Engineer: The target is an LpdD-like chaperone-like domain-containing protein from Paenibacillus, and the sequence shown may be just one domain of it.
Target sequence: MSSWKVPEQAIQCRVTAIGRDWLIVLTGGDKESDHHIGAISTIYRDLETEEPQVMTQSIPGHKEHLLTEDMAQEAAQVLNGNITIIAGVHFDHLKKEQIAEVVDASWQVFRSTLYKHLNHN
Starting nanobody sequence: DVQLVESGGGSVQAGGSLRLSCAASGRLSSDFVVAWFRQAPGKEREFVVAIFLSDGDTSYADSVKGRFTISVDNAKDTVYLQMNSLKPEDTAVYYCAAIELPPGSPRSKFYWGLGTQVTVSS

This is the structural model for those sequences.
């Protein structure tokens, strides 16, 4: 019976300012060479209504859009401008509870990175 | 449910000081980040400072570093913003935000105060 945990630093998050907009890239997996993008979400405000709008692209077979959509909404609460979240998180042969651990670790890394970079230009 | 009430705003001359308070109606556990944002007329809301209640780590916007200090009174569930060497550019409505970072995947809970006006005249 294993108590599997996501290896330390196996998931990384980078926040990059692009003018007034933001690019946030979440990557992770067993091997860096196996990382690849599974989903992208962009959140922006409609020019007339000021309502947030989210556009998402998913690669077939990938479920990272479940992260990128929610992460975009959270980032928009504290960042101005258009925000694009790109995620590619892949670990081989995960059981159901291990998938939950990956999701939890992904959120922890995302939040730690996001809230420490609010002062960033 | 957390409700936030800001106080301590007002009018001061450039070079003056003000101390803002953000009092929480509920418990601010270590799972929270507390932040101050500000919004001047005709401008977007901007980040000022944050404190992680888990470890006390702080993050300041470059425009306020060295002049503003955030602190916490855990016994009163109250966060303070000491603002020194105030400039006319600091004039804005200041909003306190508490961000509950739940363990796991659920979305964070955001709680916003109604804001307190700070006016700095030359």
């Amino acid at each position: 019976m294993s108590s599997w945990k996501v290896p330390e630093q196996a998931i990384q998050c980078r926040v990059t300012a692009i003018g007034r907009d933001w690019l946030i890239v979440l990557t992770g997996g067993d091997k860096e060479s196996d990382h690849h993008i599974g989903a992208i979400s962009t959140i922006y405000r409609d020019l007339e209504t000021e309502e947030p709008q989210v556009m998402t692209q998913s690669i077939p077979g990938h479920k990272e859009h479940l992260l990128t959509e929610d992460m975009a909404q959270e980032a928009a609460q504290v960042l101005n401008g258009n925000i694009t979240i790109i995620a590619g998180v892949h670990f081989d042969h995960l059981k159901k509870e291990q998938i939950a651990e990956v999701v939890d670790a992904s959120w922890q890394v995302f939040r730690s990175t996001l809230y420490k970079h609010l002062n960033h230009n | 449910d957390v409700q936030l009430v800001e106080s301590g705003g007002g009018s001061v001359q450039a070079g003056g000081s003000l101390r803002l308070s953000c009092a929480a109606s509920g418990r601010l556990s270590s799972d929270f980040v507390v932040a101050w944002f500000r919004q001047a007329p005709g401008k977007e809301r901007e980040f000022v400072v944050a404190i992680f209640l888990s470890d006390g780590d702080t993050s300041y916007a470059d425009s306020v570093k060295g002049r503003f200090t955030i602190s916490v009174d855990n016994a009163k569930d109250t966060v303070y913003l000491q603002m020194n060497s105030l400039k006319p550019e600091d004039t804005a409505v200041y909003y306190c935000a508490a961000i509950e970072l739940p363990p796991g995947s659920p979305r964070s809970k955001f709680y916003w105060g109604l804001g307190t006006q700070v006016t700095v005249s030359s």
Every structure and every verdict on binding here comes from computation; nothing has been measured at the bench.

Engineer: The first mutant is R107K + F110D, numbered straight along the chain. Binder R107 packs on target D70 and forms a salt bridge with it, while binder F110 packs on target E74, Q77 and V78. What happens when both change?

Analyst: The pair is predicted to be strongly deleterious, so the running best remains the starting design. Neither new side chain settles into a placement the model trusts. K107 keeps the positive charge, but D110 replaces a large aromatic with a small acid beside target E74, and that like charge is a plausible problem. The pair alone can't say which swap does the damage.

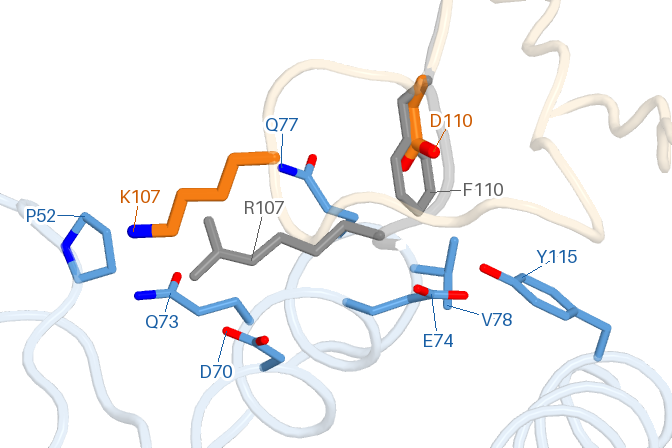
R107K and F110D, with the old side chains gray, the new ones orange and target residues including D70, E74, Q77 and V78 in blue. These views use one predicted model apiece and draw its polar contacts as dashes; the description keeps to bonds found in a majority of the models.

Engineer: Next, G104K + F110Y on the starting design. G104 gives a backbone H-bond to target R111, and F110 packs as before on E74, Q77 and V78.

Analyst: This mutant is predicted to be deleterious, and it is set aside. Y110 gains H-bonds to target E74, including its backbone, and to Y115, but its packing on V78 goes. K104 has only a faint contact with target D104 in place of the backbone link to R111. Elsewhere, binder E44 trades its salt bridge with target R20 for an H-bond to N80. The added polar contacts evidently don't make up for the losses, though the two swaps can't be told apart.

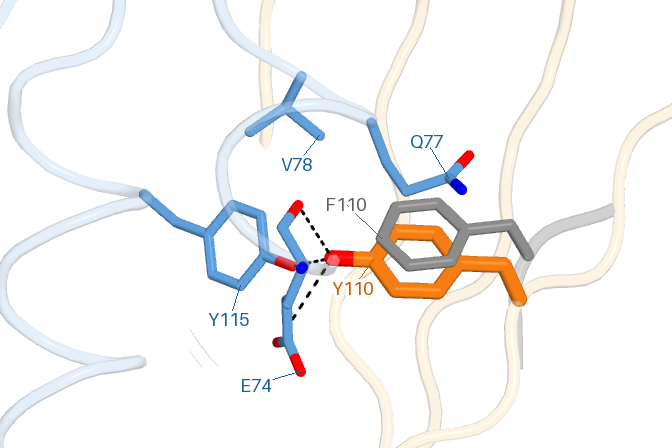
F110Y in the second mutant, shown with target E74, Q77, V78 and Y115.

Engineer: Then L101P alone. L101 packs on target R111 and Y115. Does proline serve as well?

Analyst: L101P is predicted to be deleterious, so L101 stays. P101 still packs on R111 but loses Y115, and binder F47 loses its packing on target N119. The likely reason is that proline offers less greasy surface than leucine to the tyrosine ring.

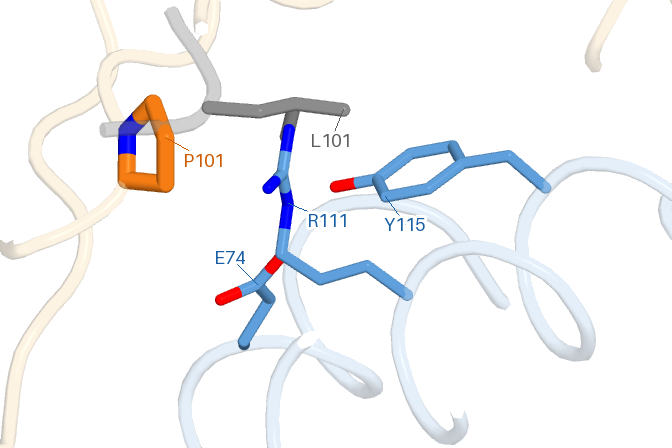
L101P, shown with target E74, R111 and Y115.

Engineer: Now R107K by itself, again on the starting design. R107 holds target D70 through packing and a salt bridge.

Analyst: On its own, this swap is predicted to be beneficial, and K107 is carried forward in the new running best. The contacts don't explain it: the salt bridge to D70 disappears, and K107 has only a slight contact with target R111. The result does suggest that F110D was the source of trouble in the first mutant.

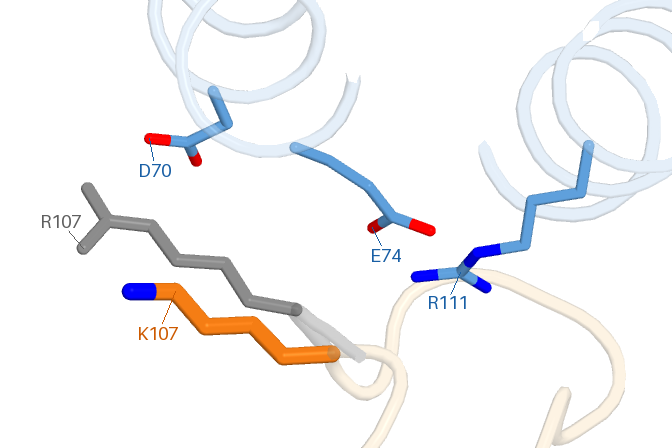
R107K, shown with target D70, E74 and R111.

Engineer: With K107 in place, the next mutant is S108I. S108 makes H-bonds to target E74 and R111.

Analyst: A strongly deleterious effect is predicted, and the running best keeps S108. The model gives no trustworthy placement for I108. Isoleucine's side chain cannot form H-bonds, so it probably leaves two charged target residues without their polar partner.

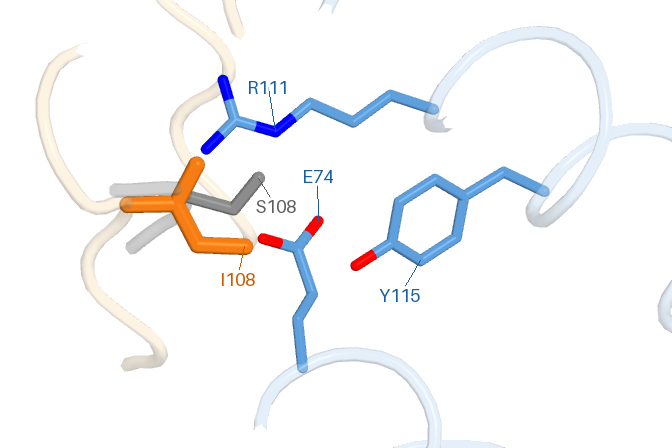
S108I, shown with target E74, R111 and Y115.

Engineer: F52V + L101I follows. F52 packs on target Y115 and K116, and in this running best L101 packs on Y115.

Analyst: Together they are predicted to be strongly deleterious, and neither is kept. V52 has no lasting contact with the target, while I101 packs on R111 instead of Y115. Binder V33 picks up Y115, but G104 loses its backbone H-bond to R111 and F110 loses V78. Valine is smaller than phenylalanine and has no ring, which may leave Y115 and K116 poorly covered; how much L101I adds is unknown.

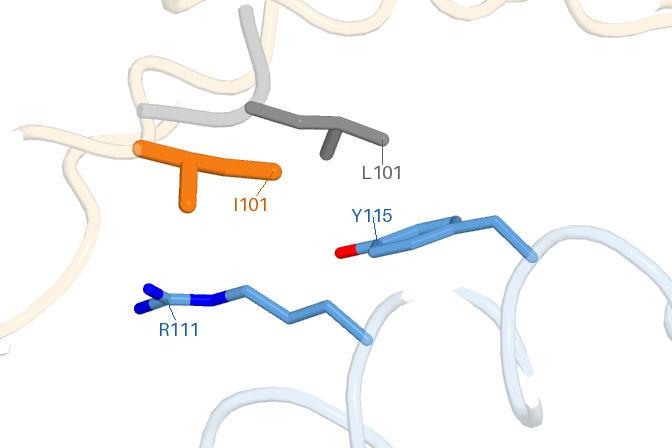
L101I in the double mutant, shown with target R111 and Y115.

Engineer: What about G104E + S108W? G104 supplies the backbone H-bond to target R111, and S108 makes H-bonds to E74 and R111.

Analyst: That mutant, too, is predicted to be strongly deleterious, so the running best is unchanged. Neither new residue is placed reliably. Tryptophan is far bulkier than serine and may not fit where S108 sits, but G104E could be responsible just as well.

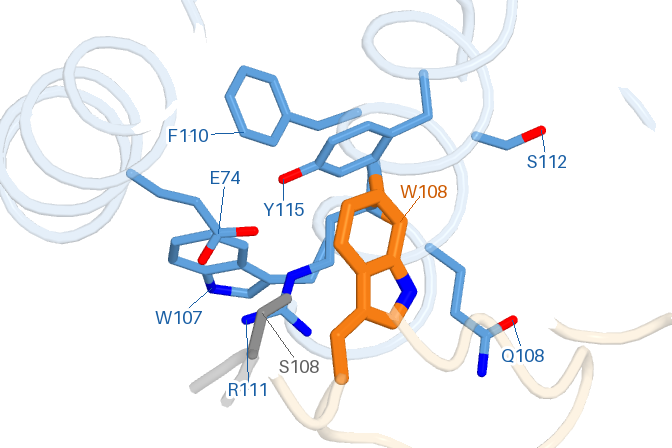
S108W in the double mutant, shown with target residues including E74, W107, R111 and Y115.

Engineer: D57G + F110Y is next. D57 has a salt bridge with target K116, and F110 packs on E74, Q77 and V78.

Analyst: The prediction is strongly deleterious, and both old residues stay. No reliable contacts emerge for G57 or Y110. Glycine has no side chain with which to answer the lysine's charge, a likely part of the loss. F110Y has now failed twice, each time with a companion, so its own effect is still open.

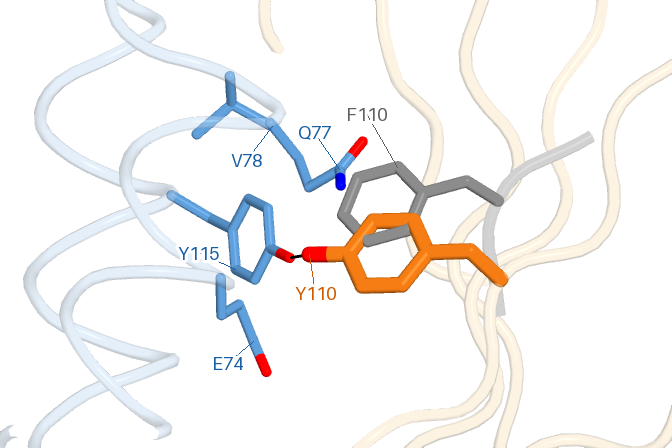
F110Y alongside D57G, shown with target E74, Q77, V78 and Y115.

Engineer: Then G104E + F110R. The old contacts are G104's backbone H-bond to target R111 and F110's packing on E74, Q77 and V78. Could arginine pair with E74?

Analyst: No such pairing can be relied on: the mutant is predicted to be strongly deleterious, with neither new side chain confidently placed. The running best stands. Arginine has the opposite charge to E74 but gives up phenylalanine's greasy ring, which may matter more. G104E clouds that reading.

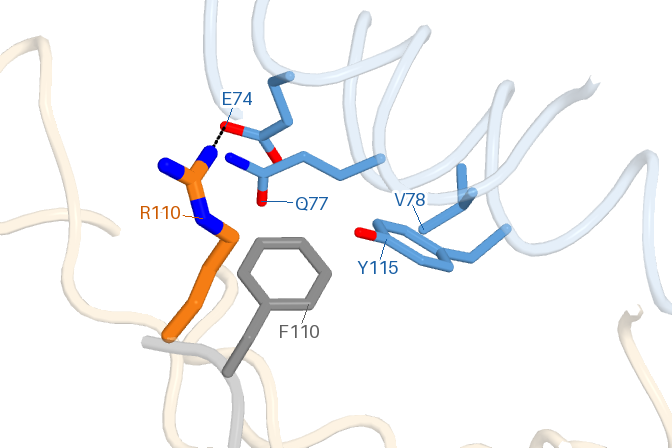
F110R in the double mutant, shown with target E74, Q77, V78 and Y115.

Engineer: Now V33I + S59G. V33 has no lasting contact with the target, while S59 packs on target N119 and makes an H-bond to it.

Analyst: This pair is predicted to be beneficial, and both swaps are carried forward. The binder shifts on the target. I33 now packs on Y115, and G59 only grazes Y115 and K116. Binder F47 gains V78 and loses N119, A50 gains Y115, and F52 gains R111; L101 loses Y115, and G104 loses its backbone H-bond to R111. Isoleucine's extra greasy bulk probably helps against Y115, but the two swaps aren't separated.

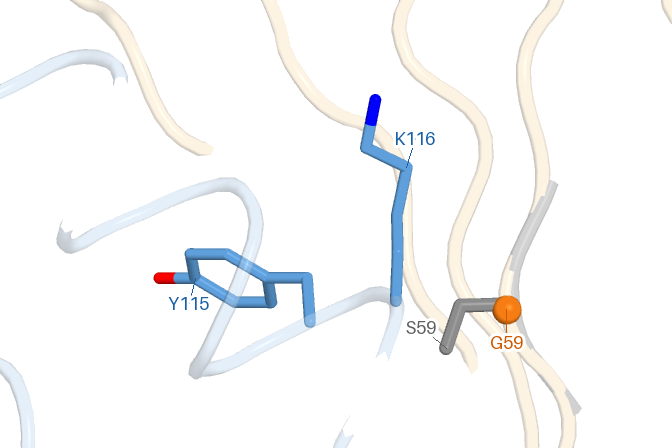
S59G, with the old binder laid onto the new pose beside target Y115 and K116.

Engineer: On that new running best, F52V + S108I. F52 now packs on target R111, Y115 and K116, and S108 has an H-bond to E74.

Analyst: Again the prediction is strongly deleterious, and the running best keeps F52 and S108. Neither V52 nor I108 has a dependable placement. The pair removes both an aromatic ring and a polar group, so either loss could contribute.

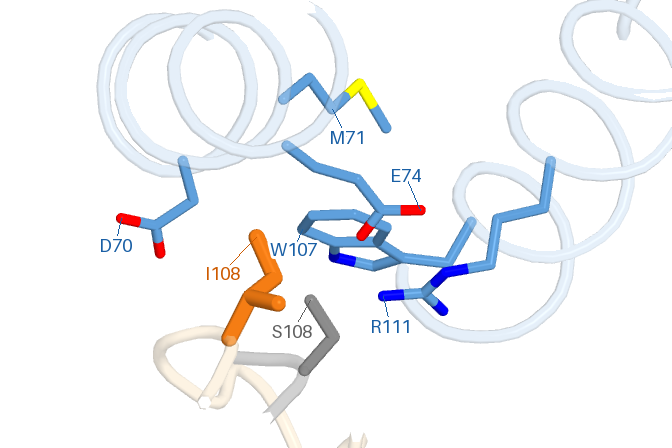
S108I in the double mutant, shown with target D70, M71, E74, W107 and R111.

Engineer: F52D + P102I next. F52 covers target R111, Y115 and K116; P102 has no lasting target contact.

Analyst: The mutant is predicted to be strongly deleterious and goes no further. D52 does form a salt bridge with K116 and packs on it, but R111 and Y115 are lost. I102 has no lasting contact either. One new charge pair seemingly can't replace the broad aromatic surface of phenylalanine, though P102I may also play a part.

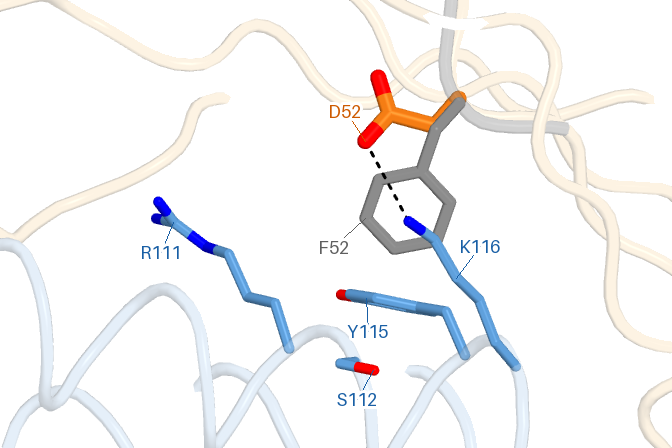
F52D, shown with target R111, S112, Y115 and K116.

Engineer: And G59Q + P106Y? G59 only grazes target Y115 and K116, while P106 packs on W107 and gives a backbone H-bond to R111.

Analyst: Strongly deleterious, by prediction, so G59 and P106 remain. Q59 packs on Y115, and Y106 reaches target L66, L67 and V103. Binder I33 gains R111, L101 gains W107, and G104 gains a backbone H-bond to D104. Against that, F47 loses V78, while F52 and D57 lose their packing on K116. Tyrosine's bulk may disturb the surrounding fit, but the contacts alone don't settle it.

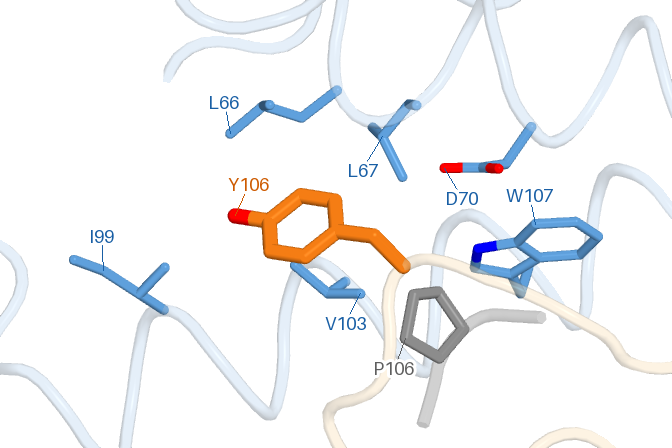
P106Y, shown with target residues including L66, L67, V103 and W107.

Engineer: S108I returns, this time alone on the current running best. S108 has its H-bond to target E74.

Analyst: Alone, it is predicted to be deleterious, and S108 stays. I108 does pack on target D70, E74 and W107, and binder I33 gains R111, while I99 loses Y115. A greasy side chain beside two acids is a poor substitute for an H-bond, which probably explains the drop.

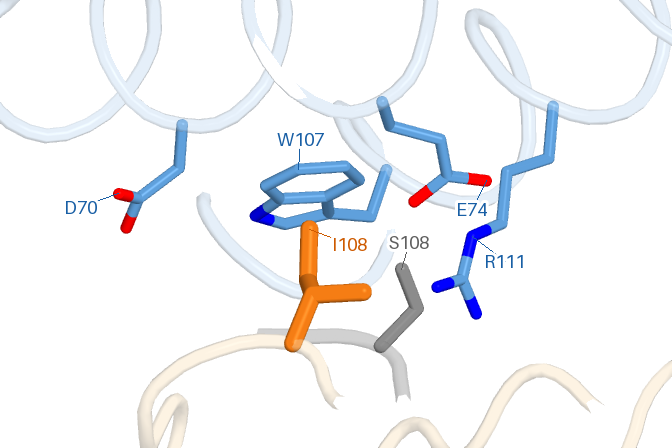
S108I on its own, shown with target D70, E74, W107 and R111.

Engineer: L101P also comes back. In this pose L101 packs only on target R111.

Analyst: This time the swap is predicted to be neutral, and the running best keeps L101. P101 packs on R111 just as leucine did, and S108 gains an H-bond to R111. Unlike in the earlier pose, there is no Y115 contact to lose, which may be why proline costs nothing here.

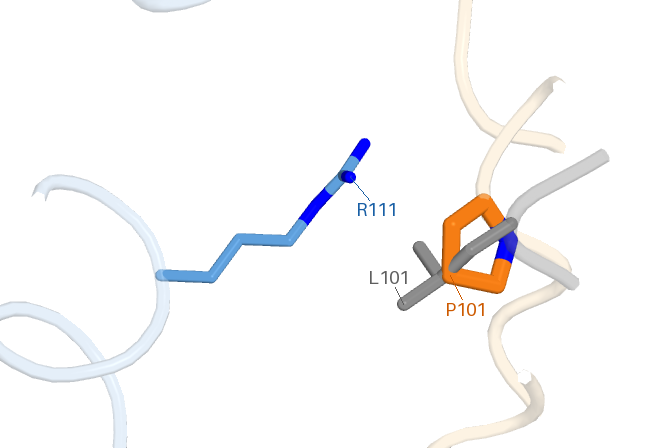
L101P in the shifted pose, shown with target R111.

Engineer: D57S + L101Y, then. D57 packs on target K116 and has a salt bridge with it; L101 packs on R111.

Analyst: The pair is predicted to be beneficial, and S57 and Y101 join the running best. S57 still packs on K116 and replaces the salt bridge with an H-bond. Y101 packs on R111, which I33 now reaches as well, while I99 loses Y115. An aromatic ring suits packing against arginine, a possible source of the gain, but the swaps weren't tested apart.

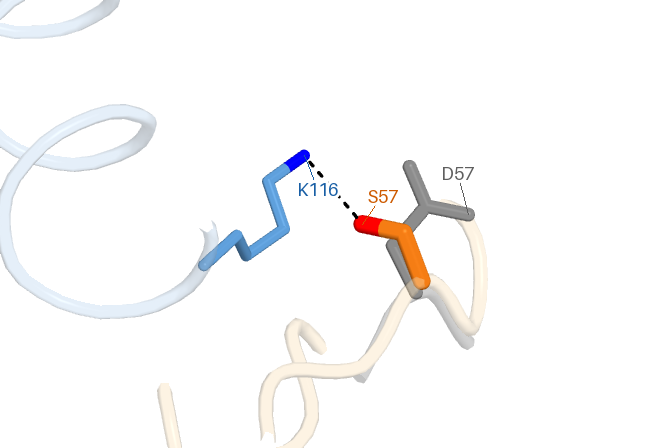
D57S, shown with target K116.

Engineer: Next comes S108Q + F110R. S108 has its H-bond to target E74, and F110 packs on E74 and Q77.

Analyst: Here the prediction is strongly deleterious, so both old residues stay. The pose moves, Q108 only brushes E74 and R111, and R110 packs on Q77 and makes an H-bond to Y115. Glutamine is polar like serine but longer, so polarity alone may not be enough at 108. F110R could equally be to blame.

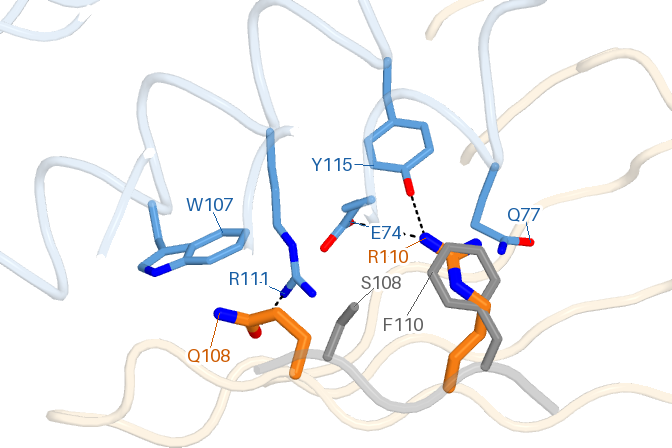
S108Q and F110R, shown with target E74, Q77, W107, R111 and Y115.

Engineer: Now F52L alone. F52 packs on target R111, Y115 and K116. Is a greasy side chain enough?

Analyst: Apparently not: F52L is predicted to be deleterious, and F52 stays. L52 keeps only K116. Leucine is greasy but has no aromatic ring, which probably explains the lost hold on R111 and Y115.

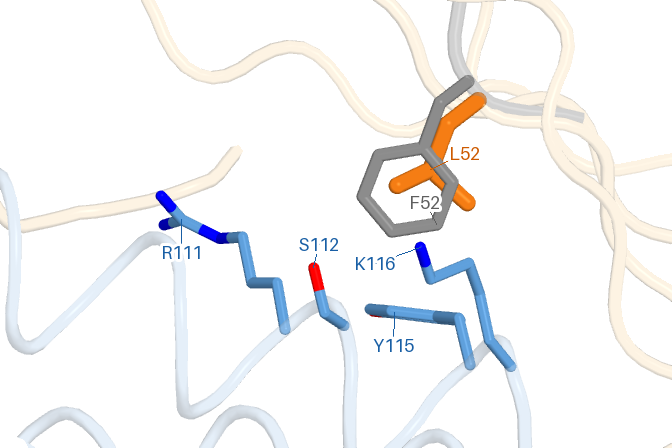
F52L, shown with target R111, S112, Y115 and K116.

Engineer: Which design stands as the overall best?

Analyst: It is the starting nanobody with V33I, D57S, S59G, L101Y and R107K, and it is predicted to be a large improvement on the start.
Final nanobody sequence: DVQLVESGGGSVQAGGSLRLSCAASGRLSSDFIVAWFRQAPGKEREFVVAIFLSDGSTGYADSVKGRFTISVDNAKDTVYLQMNSLKPEDTAVYYCAAIEYPPGSPKSKFYWGLGTQVTVSS

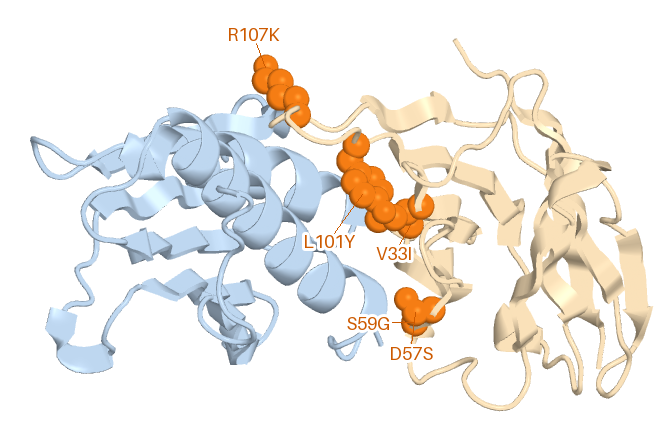
The whole final complex, with the target pale blue, the binder pale orange and the side chains that differ from the start as orange spheres.

Engineer: So what does this target want from a binder?

Analyst: The predictions favor an aromatic at 52, spread over target R111, Y115 and K116. Leucine fell short alone, and valine and aspartate failed in company. At 110 they favor keeping phenylalanine against E74 and Q77: tyrosine, arginine and aspartate all lost, though never tested alone.

Position 108 seems to want a small polar side chain for E74. Isoleucine failed even alone; glutamine and tryptophan failed alongside other swaps. Near K116, serine or aspartate at 57 looks workable, while glycine came with a loss.

Isoleucine at 33 and tyrosine at 101 look favorable against Y115 and R111, although each arrived with a partner. Proline at 101 hurt only in the pose where leucine touched Y115. Lysine at 107 is the clearest single gain, and in the final model it packs on D70, but why it beats arginine remains unexplained.

As for what to avoid, the predictions warn against trading aromatic cover for a lone charge pair, and against greasy bulk beside the acids D70 and E74. Replacing G104 or P106 also went badly, but always in combination, so those two are cautions rather than rules.